A helical minibinder against a deazaflavin-dependent oxidoreductase

The starting design was a 65-residue minibinder whose two helices lay across the strands and neighbouring loops of its target, a nitroreductase family deazaflavin-dependent oxidoreductase from Pseudomonadota. All structures and binding outcomes described here were computed, not measured.

Target sequence: MIFLLRSPLHGLWSDSLMLITFKGRKSGKNFTTPVRYIQTDGTVRCFTGSENQWWRNLRGGANVVLRIRGKDRPYKAVAIDTNPEEVKKWLAYYLELFPQDAAYHDIKLNKDKAPLEGDLERASHEAIAVVADLPGGSHGDDD

Starting binder: DSDEGQQRYIRFFLSVRAEFKRLRDEVERELAGDPELRDKLKERIDEAFAAFLRFMEREVSDEVQ

The two are predicted to dock like this:
């Protein structure tokens, strides 16, 4: 018997959106914003532009709450603005899944919906990756 | 109160997301016989929602005067 056919997954539009809640660095108040994300091996990633303000609250790491598929869970998140090779790798993977977001990073797509290499290279220096892991659940930076 | 404002912000976002989903589901259902037009319209809907999402992101700031 195929339980997946009886689950609430059928007919769902999956847009991979989460709510991220963080403490503002100036006020100490909680702020929440919706962002699109990817998740691999328990690690959640999203991308934002350097011109936005919210990611600055995650410099040096912060505790956040992520609401994913209706469930709130605490994560440790860090904004990465200093590692363009890492940003390029994960941004490329992100845009494979969500080519509709390429314009946000000023990235043109070719006829096969792949990023033009020059645009991806430039964007890797301008985009901010926010990387979040469960507390105590992801020790697996390849030791 | 900032908690009330944040709740209104999130409720607004969720309402708009639900309307985009309804529109996308209507396109899927009503254009089942024209998959080329269906897929084109779904792409346009996805692009419009991506722009809305990025606009919402820009409104979140802990900057005060």
């Amino acid at each position: 018997m195929i339980f997946l056919l009886r689950s609430p997954l059928h007919g769902l539009w999956s847009d991979s959106l989460m709510l991220i809640t963080f403490k503002g660095r100036k006020s100490g108040k909680n702020f929440t914003t919706p962002v699109r994300y990817i998740q691999t091996d328990g690690t959640v990633r999203c991308f934002t532009g350097s011109e936005n303000q919210w990611w600055r609250n995650l410099r040096g790491g912060a505790n956040v709450v992520l609401r994913i598929r209706g469930k709130d869970r605490p994560y440790k998140a860090v904004a990465i603005d200093t590692n363009p090779e890492e940003v390029k790798k994960w941004l490329a993977y992100y845009l494979e899944l969500f080519p509709q977001d390429a314009a946000y990073h000023d990235i043109k797509l070719n006829k096969d919906k792949a990023p033009l290499e020059g645009d991806l290279e430039r964007a890797s220096h301008e985009a901010i990756a926010v990387v979040a892991d469960l507390p105590g659940g992801s020790h697996g930076d390849d030791d | 109160d900032s908690d009330e404002g944040q709740q209104r912000y999130i409720r607004f976002f969720l309402s708009v997301r639900a309307e985009f989903k309804r529109l996308r589901d209507e396109v899927e259902r009503e254009l089942a016989g024209d998959p080329e037009l269906r897929d084109k319209l779904k792409e346009r809907i996805d692009e419009a929602f991506a722009a809305f999402l990025r606009f919402m992101e820009r409104e979140v700031s802990d900057e005060v005067q």

The first helix rested on target Leu17, Leu19, Thr32 and Pro34. The second ran from target Gln100 and Tyr104, past Trp54, to the loop spanning Gly24 to Ser27. Each variant was compared with its parent, the best design up to that point. Mutations always refer to the binder, and target residues are identified as such.

The first variant combined Arg54Val, Glu57Ser and Glu63Arg. Arg54 had formed a salt bridge with target Asp101, Glu57 had hydrogen-bonded to target Thr48, Asn52 and Trp54, and Glu63 had paired with target Arg25 and Lys26. With these installed, the binder was predicted to be inferior. The salt bridges disappeared and Ser57 reached only target Asn52, so lost polar contacts probably contributed.

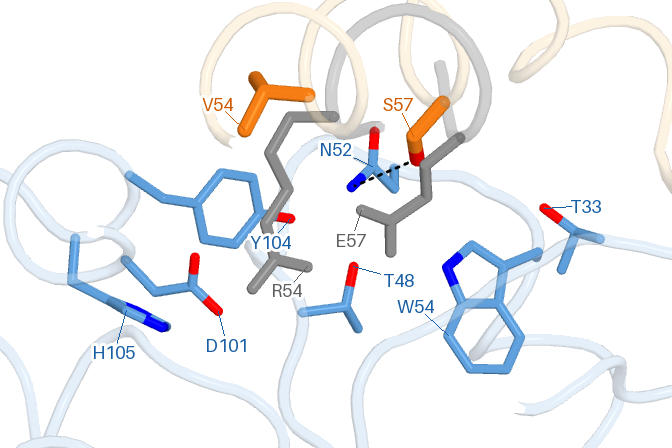
Glu57Ser and Arg54Val near target Thr48, Asn52, Trp54 and Asp101, with old side chains gray, new ones orange and target residues blue. In every panel, a dashed line is a polar contact in that particular model; only those that persist from model to model count as bonds in the text.

Ser2Leu and Ser61Asp replaced serines that had only grazed the target, in the N-terminal loop and second helix respectively. This form performed better than the parent in the prediction and replaced it. Leu2 lay against target Asn30 and Thr32, and Asp61 against target Gln53, suggesting that larger side chains made use of vacant surface.

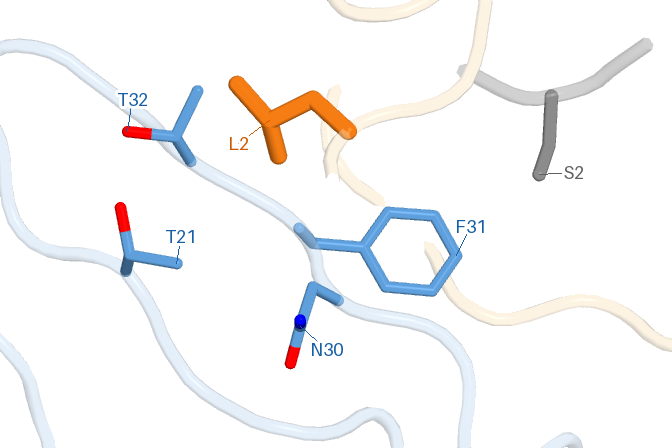
Ser2Leu beside target Asn30 and Thr32, with the old binder superimposed on the new pose.

Ile10Tyr, Phe13Trp and Arg17Asn altered the first helix, where Ile10 had touched target Leu19 and Thr32, Phe13 had covered target Leu17 and Pro34, and Arg17 had paired with target Asp15. They were expected to weaken binding. The bulkier rings found no new partners, Tyr10 lost target Thr32, and neutral Asn17 could not keep the salt bridge.

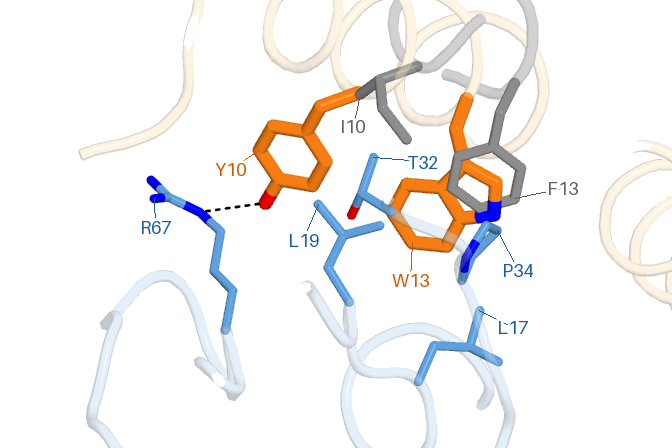
Phe13Trp and Ile10Tyr over target Leu17, Leu19, Thr32 and Pro34.

Gln6Leu and Phe13Gln replaced a hydrogen-bond partner of the target's Thr32 backbone and the ring over its Leu17 and Pro34. The resulting binder was modelled as far inferior. Leu6 rested on target Asn30 without a hydrogen bond, and Gln13 retained only target Pro34. Each side chain had plausibly lost the chemistry suited to its site.

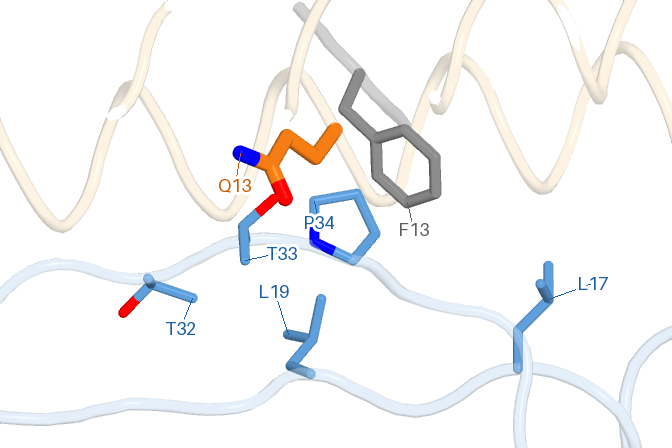
Phe13Gln near target Leu17 and Pro34.

Arg24Met, Ala50Leu and Leu53Met changed residues that had touched, in turn, target Trp13, Gln100, and the Leu17 and Pro34 patch. This form was predicted to perform worse than the parent. The methionines kept their partners, Met53 added target Val35, and Leu50 moved onto target Asp101 and Tyr104. A hydrocarbon beside that carboxylate may have been unfavorable.

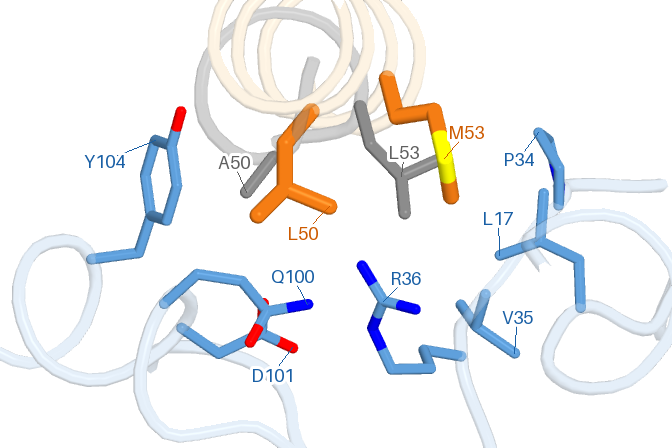
Leu53Met and Ala50Leu among target Leu17, Pro34, Val35, Asp101 and Tyr104.

Leu2Phe, Arg24Glu and Asp46Glu came next. Leu2 had contacted target Asn30 and Thr32, Arg24 target Trp13, and Asp46 target Gln100. Binding was expected to weaken. Glu24 gained a hydrogen bond to target Trp13, but Phe2 merely brushed target Asp72 and Glu46 shifted to target Leu12, so the abandoned contacts may have mattered more.

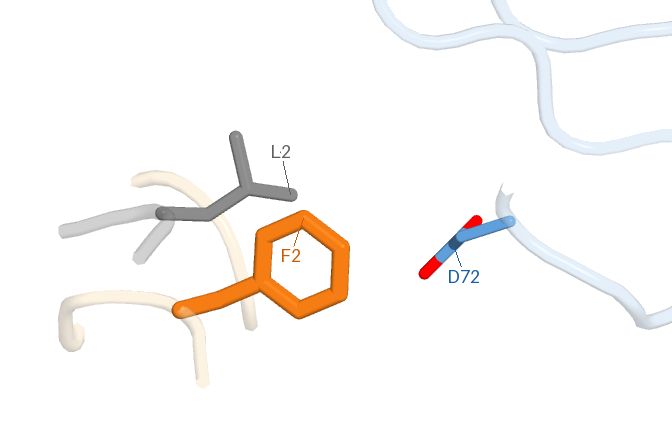
Leu2Phe near target Asp72, with the old binder superimposed on the new pose.

Arg17Ile, Lys21Glu and Asp62Lys affected the partner of target Asp15, a lysine without steady contact, and an aspartate hydrogen-bonded to the target's Arg25 to Ser27 loop. With these installed, the modelled binder was inferior. The pose shifted, and although Glu21 met target Trp13, the salt bridge vanished and Lys62 left the loop. Lysine presumably could not replace a carboxylate in this basic region.

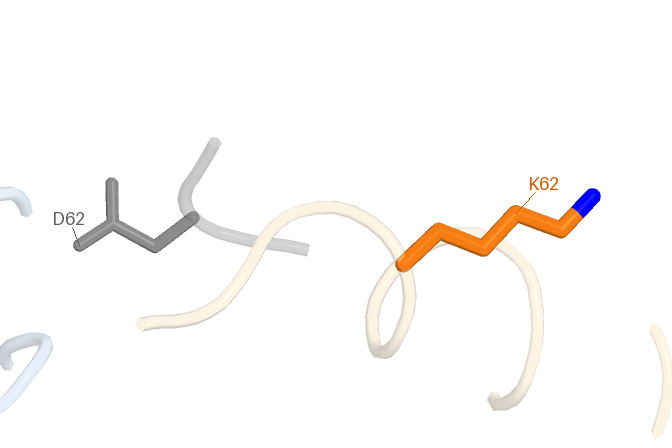
Asp62Lys, with the old binder superimposed on the new pose and no target residue close enough to draw.

Tyr9Phe, Phe20Pro and Arg54Gln were tested together. Tyr9 had rested on target Pro34, Phe20 had skimmed target Trp13, and Arg54 had engaged target Tyr104 and the Phe47 backbone. This form performed far worse than the parent in the calculation, and no reliable binding arrangement emerged. Proline, which lacks a backbone amide hydrogen, may have disrupted the first helix.

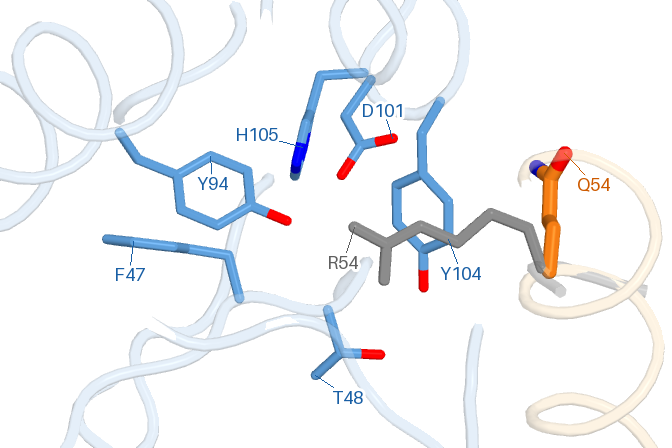
Arg54Gln near target Phe47, Asp101 and Tyr104.

Phe13Tyr, Arg17Lys and Ala50Ser changed the ring over target Leu17 and Pro34, the partner of target Asp15, and the methyl against target Gln100. They were expected to improve binding, and the variant became the parent. Tyr13 covered target Leu19 and Pro34, while Lys17 lay on target Trp13 and Leu17 without the salt bridge. Ser50 hydrogen-bonded to target Asp101 and the Gln100 backbone, suggesting that a small hydroxyl suited this polar site.

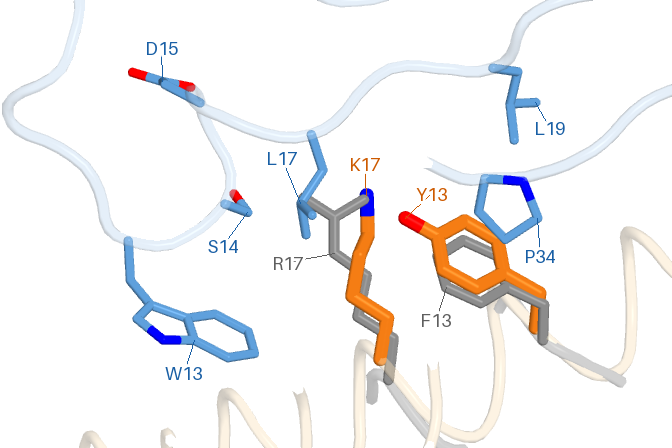
Phe13Tyr and Arg17Lys near target Trp13, Asp15, Leu17, Leu19 and Pro34.

Arg8Ala, Asp62Arg and Gln65Asp followed. Of the old residues, only Asp62 had held the target steadily, at the Gly24 to Ser27 loop. With these installed, the binder was predicted to be superior and was carried forward. Ala8 and Arg62 made no lasting contact, but Asp65 took over the loop, hydrogen-bonding to target Arg25 and Ser27. This replacement carboxylate may explain the contrast with the Asp62Lys variant.

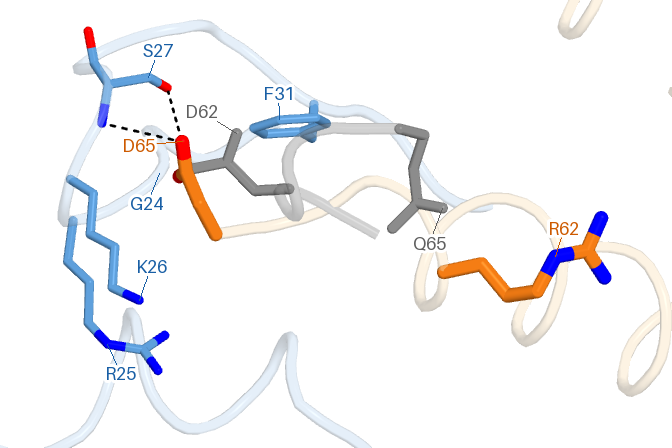
Asp62Arg and Gln65Asp at the target's Gly24 to Ser27 loop, with the old binder superimposed on the new pose.

Gln6Leu and Asp65Tyr replaced the glutamine now bonded to the target's Asn30 backbone and the aspartate on the loop. This form was predicted to perform far worse than the parent. Leu6 only rested on target Thr32, and Tyr65 held target Lys26 but lost Ser27, consistent with a need for polar side chains of modest size.

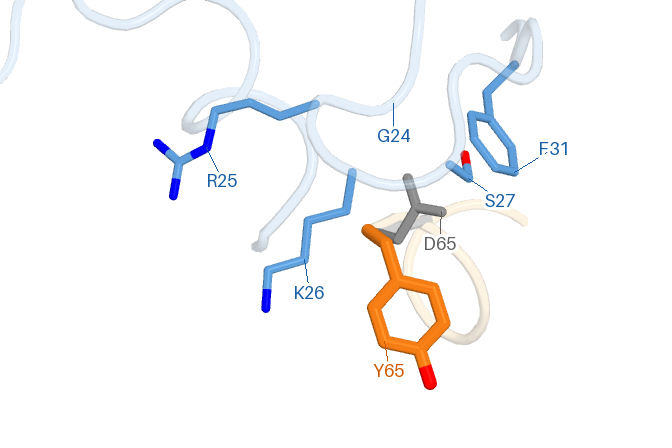
Asp65Tyr beside target Arg25, Lys26 and Ser27.

Arg24Phe, Phe49Met and Glu57Asp altered contacts with target Trp13, Leu17, and the polar site around Trp54, respectively. They were expected to weaken binding greatly. Phe24 stayed on target Trp13, and Met49 left target Leu17 to join it. Asp57 kept the hydrogen bonds but no longer lay against target Tyr104. Poorer packing may have contributed, though the contacts hardly explained so large a decline.

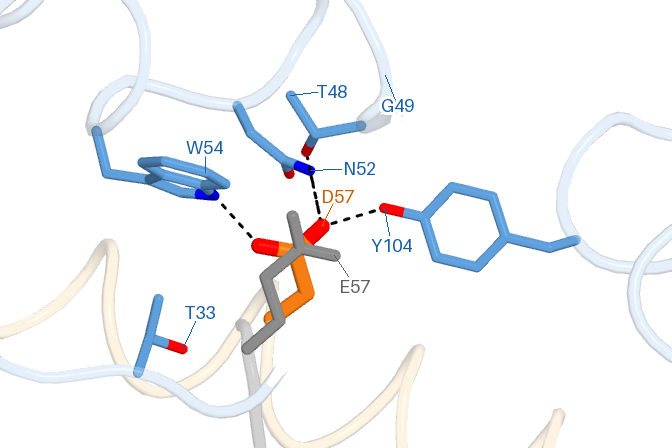
Glu57Asp among target Thr48, Asn52, Trp54 and Tyr104.

Asp1Ser, Tyr9Phe and Arg24Trp changed residues that had grazed target Asn30, rested on target Pro34 and touched target Trp13. The modelled binder was about equivalent, and the parent was retained. Phe9 lost steady contact, while Ser1 and Trp24 kept their neighbours. Tolerance of Phe9 here pointed to Pro20 or Gln54 as the likelier cause of the earlier loss of pose.

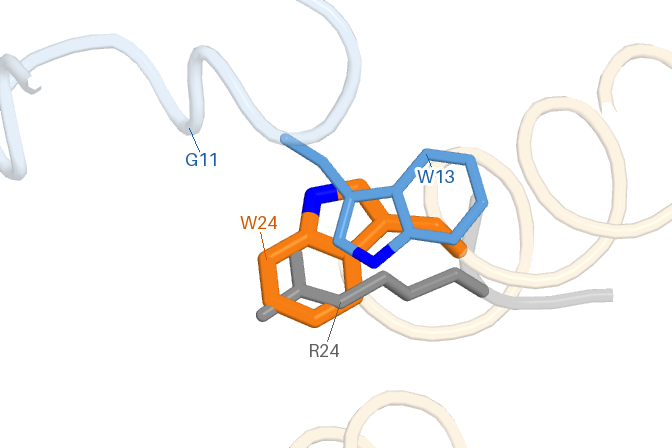
Arg24Trp beside target Gly11 and Trp13.

Gly5Glu and Lys21Glu replaced first-helix residues that lacked stable contacts. This form performed on a par with the parent in the prediction and was not kept. Glu5 remained free and Glu21 touched target Trp13, apparently too peripheral a contact to matter.

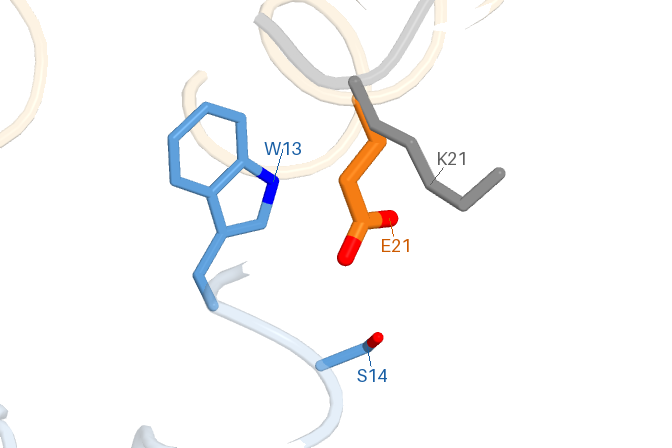
Lys21Glu near target Trp13 and Ser14.

Ile10Phe, Tyr13Ala and Arg24Lys changed residues lying on target Thr32, Leu19 and Pro34, and Trp13, respectively. Binding was expected to weaken sharply. Phe10 reached target Leu19 and Arg67, and Lys24 hydrogen-bonded to target Ser14, but Ala13 scarcely reached target Pro34. As with Gln13, removing the ring probably left the hydrophobic patch poorly covered.

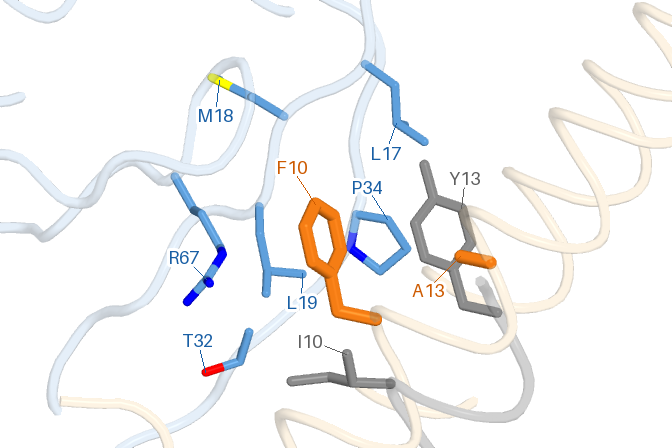
Ile10Phe and Tyr13Ala near target Leu19, Thr32, Pro34 and Arg67.

Gln6Asn shortened the amide bonded to the target's Asn30 backbone, and Arg58Lys replaced a residue without steady contact. With both installed, the binder was predicted to be roughly equivalent, leaving the parent unchanged. Asn6 preserved the hydrogen bond, as leucine could not. Lys58 engaged target Glu51 and Asn52, a gain perhaps offset by losses such as the salt bridge from binder Asp3 to target Lys29.

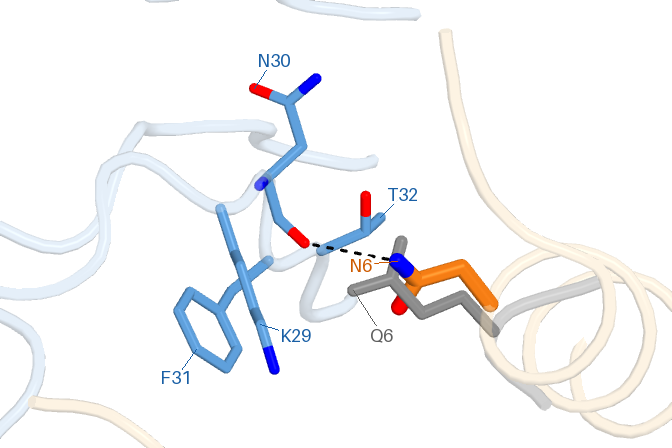
Gln6Asn beside target Lys29, Asn30 and Thr32.

Met56Gln, Val60Ala and Asp61Glu altered the second helix. Met56 had touched target Pro34, Val60 target Thr32 and Thr33, and Asp61 had hydrogen-bonded to the backbone of target Gln53 and Trp54. This form was computed to perform far worse than the parent. The pose moved, Gln56 stayed on target Pro34, Ala60 lost target Thr32, and Glu61 lost the backbone bonds, suggesting that this stretch depended on closely matched side-chain size.

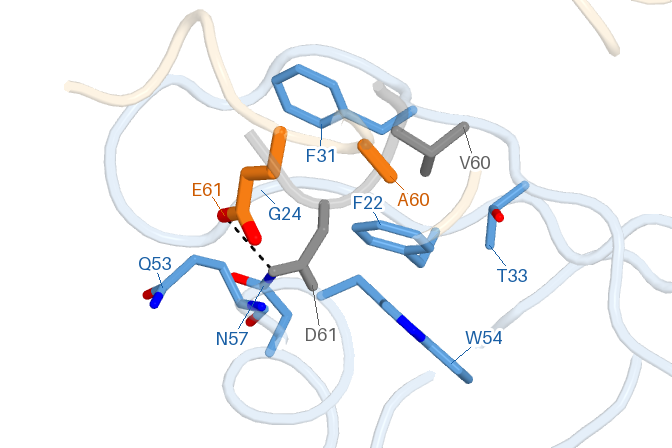
Asp61Glu and Val60Ala near target Thr33, Gln53 and Trp54, with the old binder superimposed on the new pose.

The best design overall carried Ser2Leu, Arg8Ala, Phe13Tyr, Arg17Lys, Ala50Ser, Ser61Asp, Asp62Arg and Gln65Asp. It was predicted to bind far better than the start, with a confidently modelled interface.

Final binder: DLDEGQQAYIRFYLSVKAEFKRLRDEVERELAGDPELRDKLKERIDEAFSAFLRFMEREVDREVD

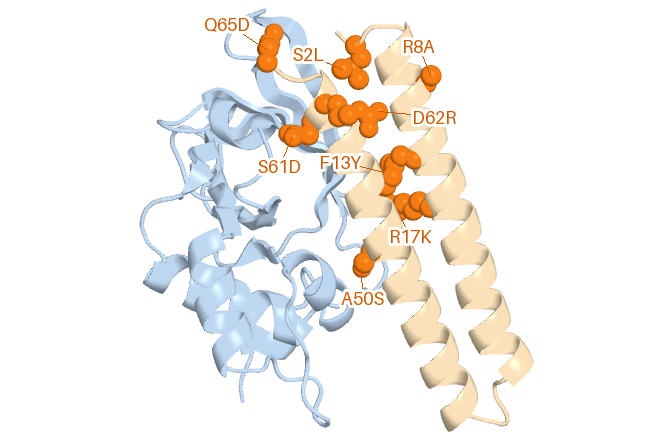
The final complex, with the target pale blue, the binder pale orange and side chains that differ from the start as orange spheres.

Because mutations were always tested in groups, individual preferences remained inferences. The predictions favored covering target Leu17, Leu19 and Pro34 with tyrosine or phenylalanine at binder position 13, supported by Phe49, Leu53 and Met56, with Leu2, Ile10 and Val60 along the target's Asn30 to Thr33 strand. Around this core they favored an amide at binder position 6, serine at 50 beside target Asp101, glutamate at 57 for target Thr48, Asn52, Trp54 and Tyr104, and aspartate at 61 for the target's Gln53 and Trp54 backbone. A further aspartate, at 65 or otherwise 62, suited the target's Gly24 to Ser27 loop. They disfavored variants that removed the ring at 13, put leucine at 6, shortened Glu57, lengthened Asp61, placed proline within the first helix or left that loop without a carboxylate.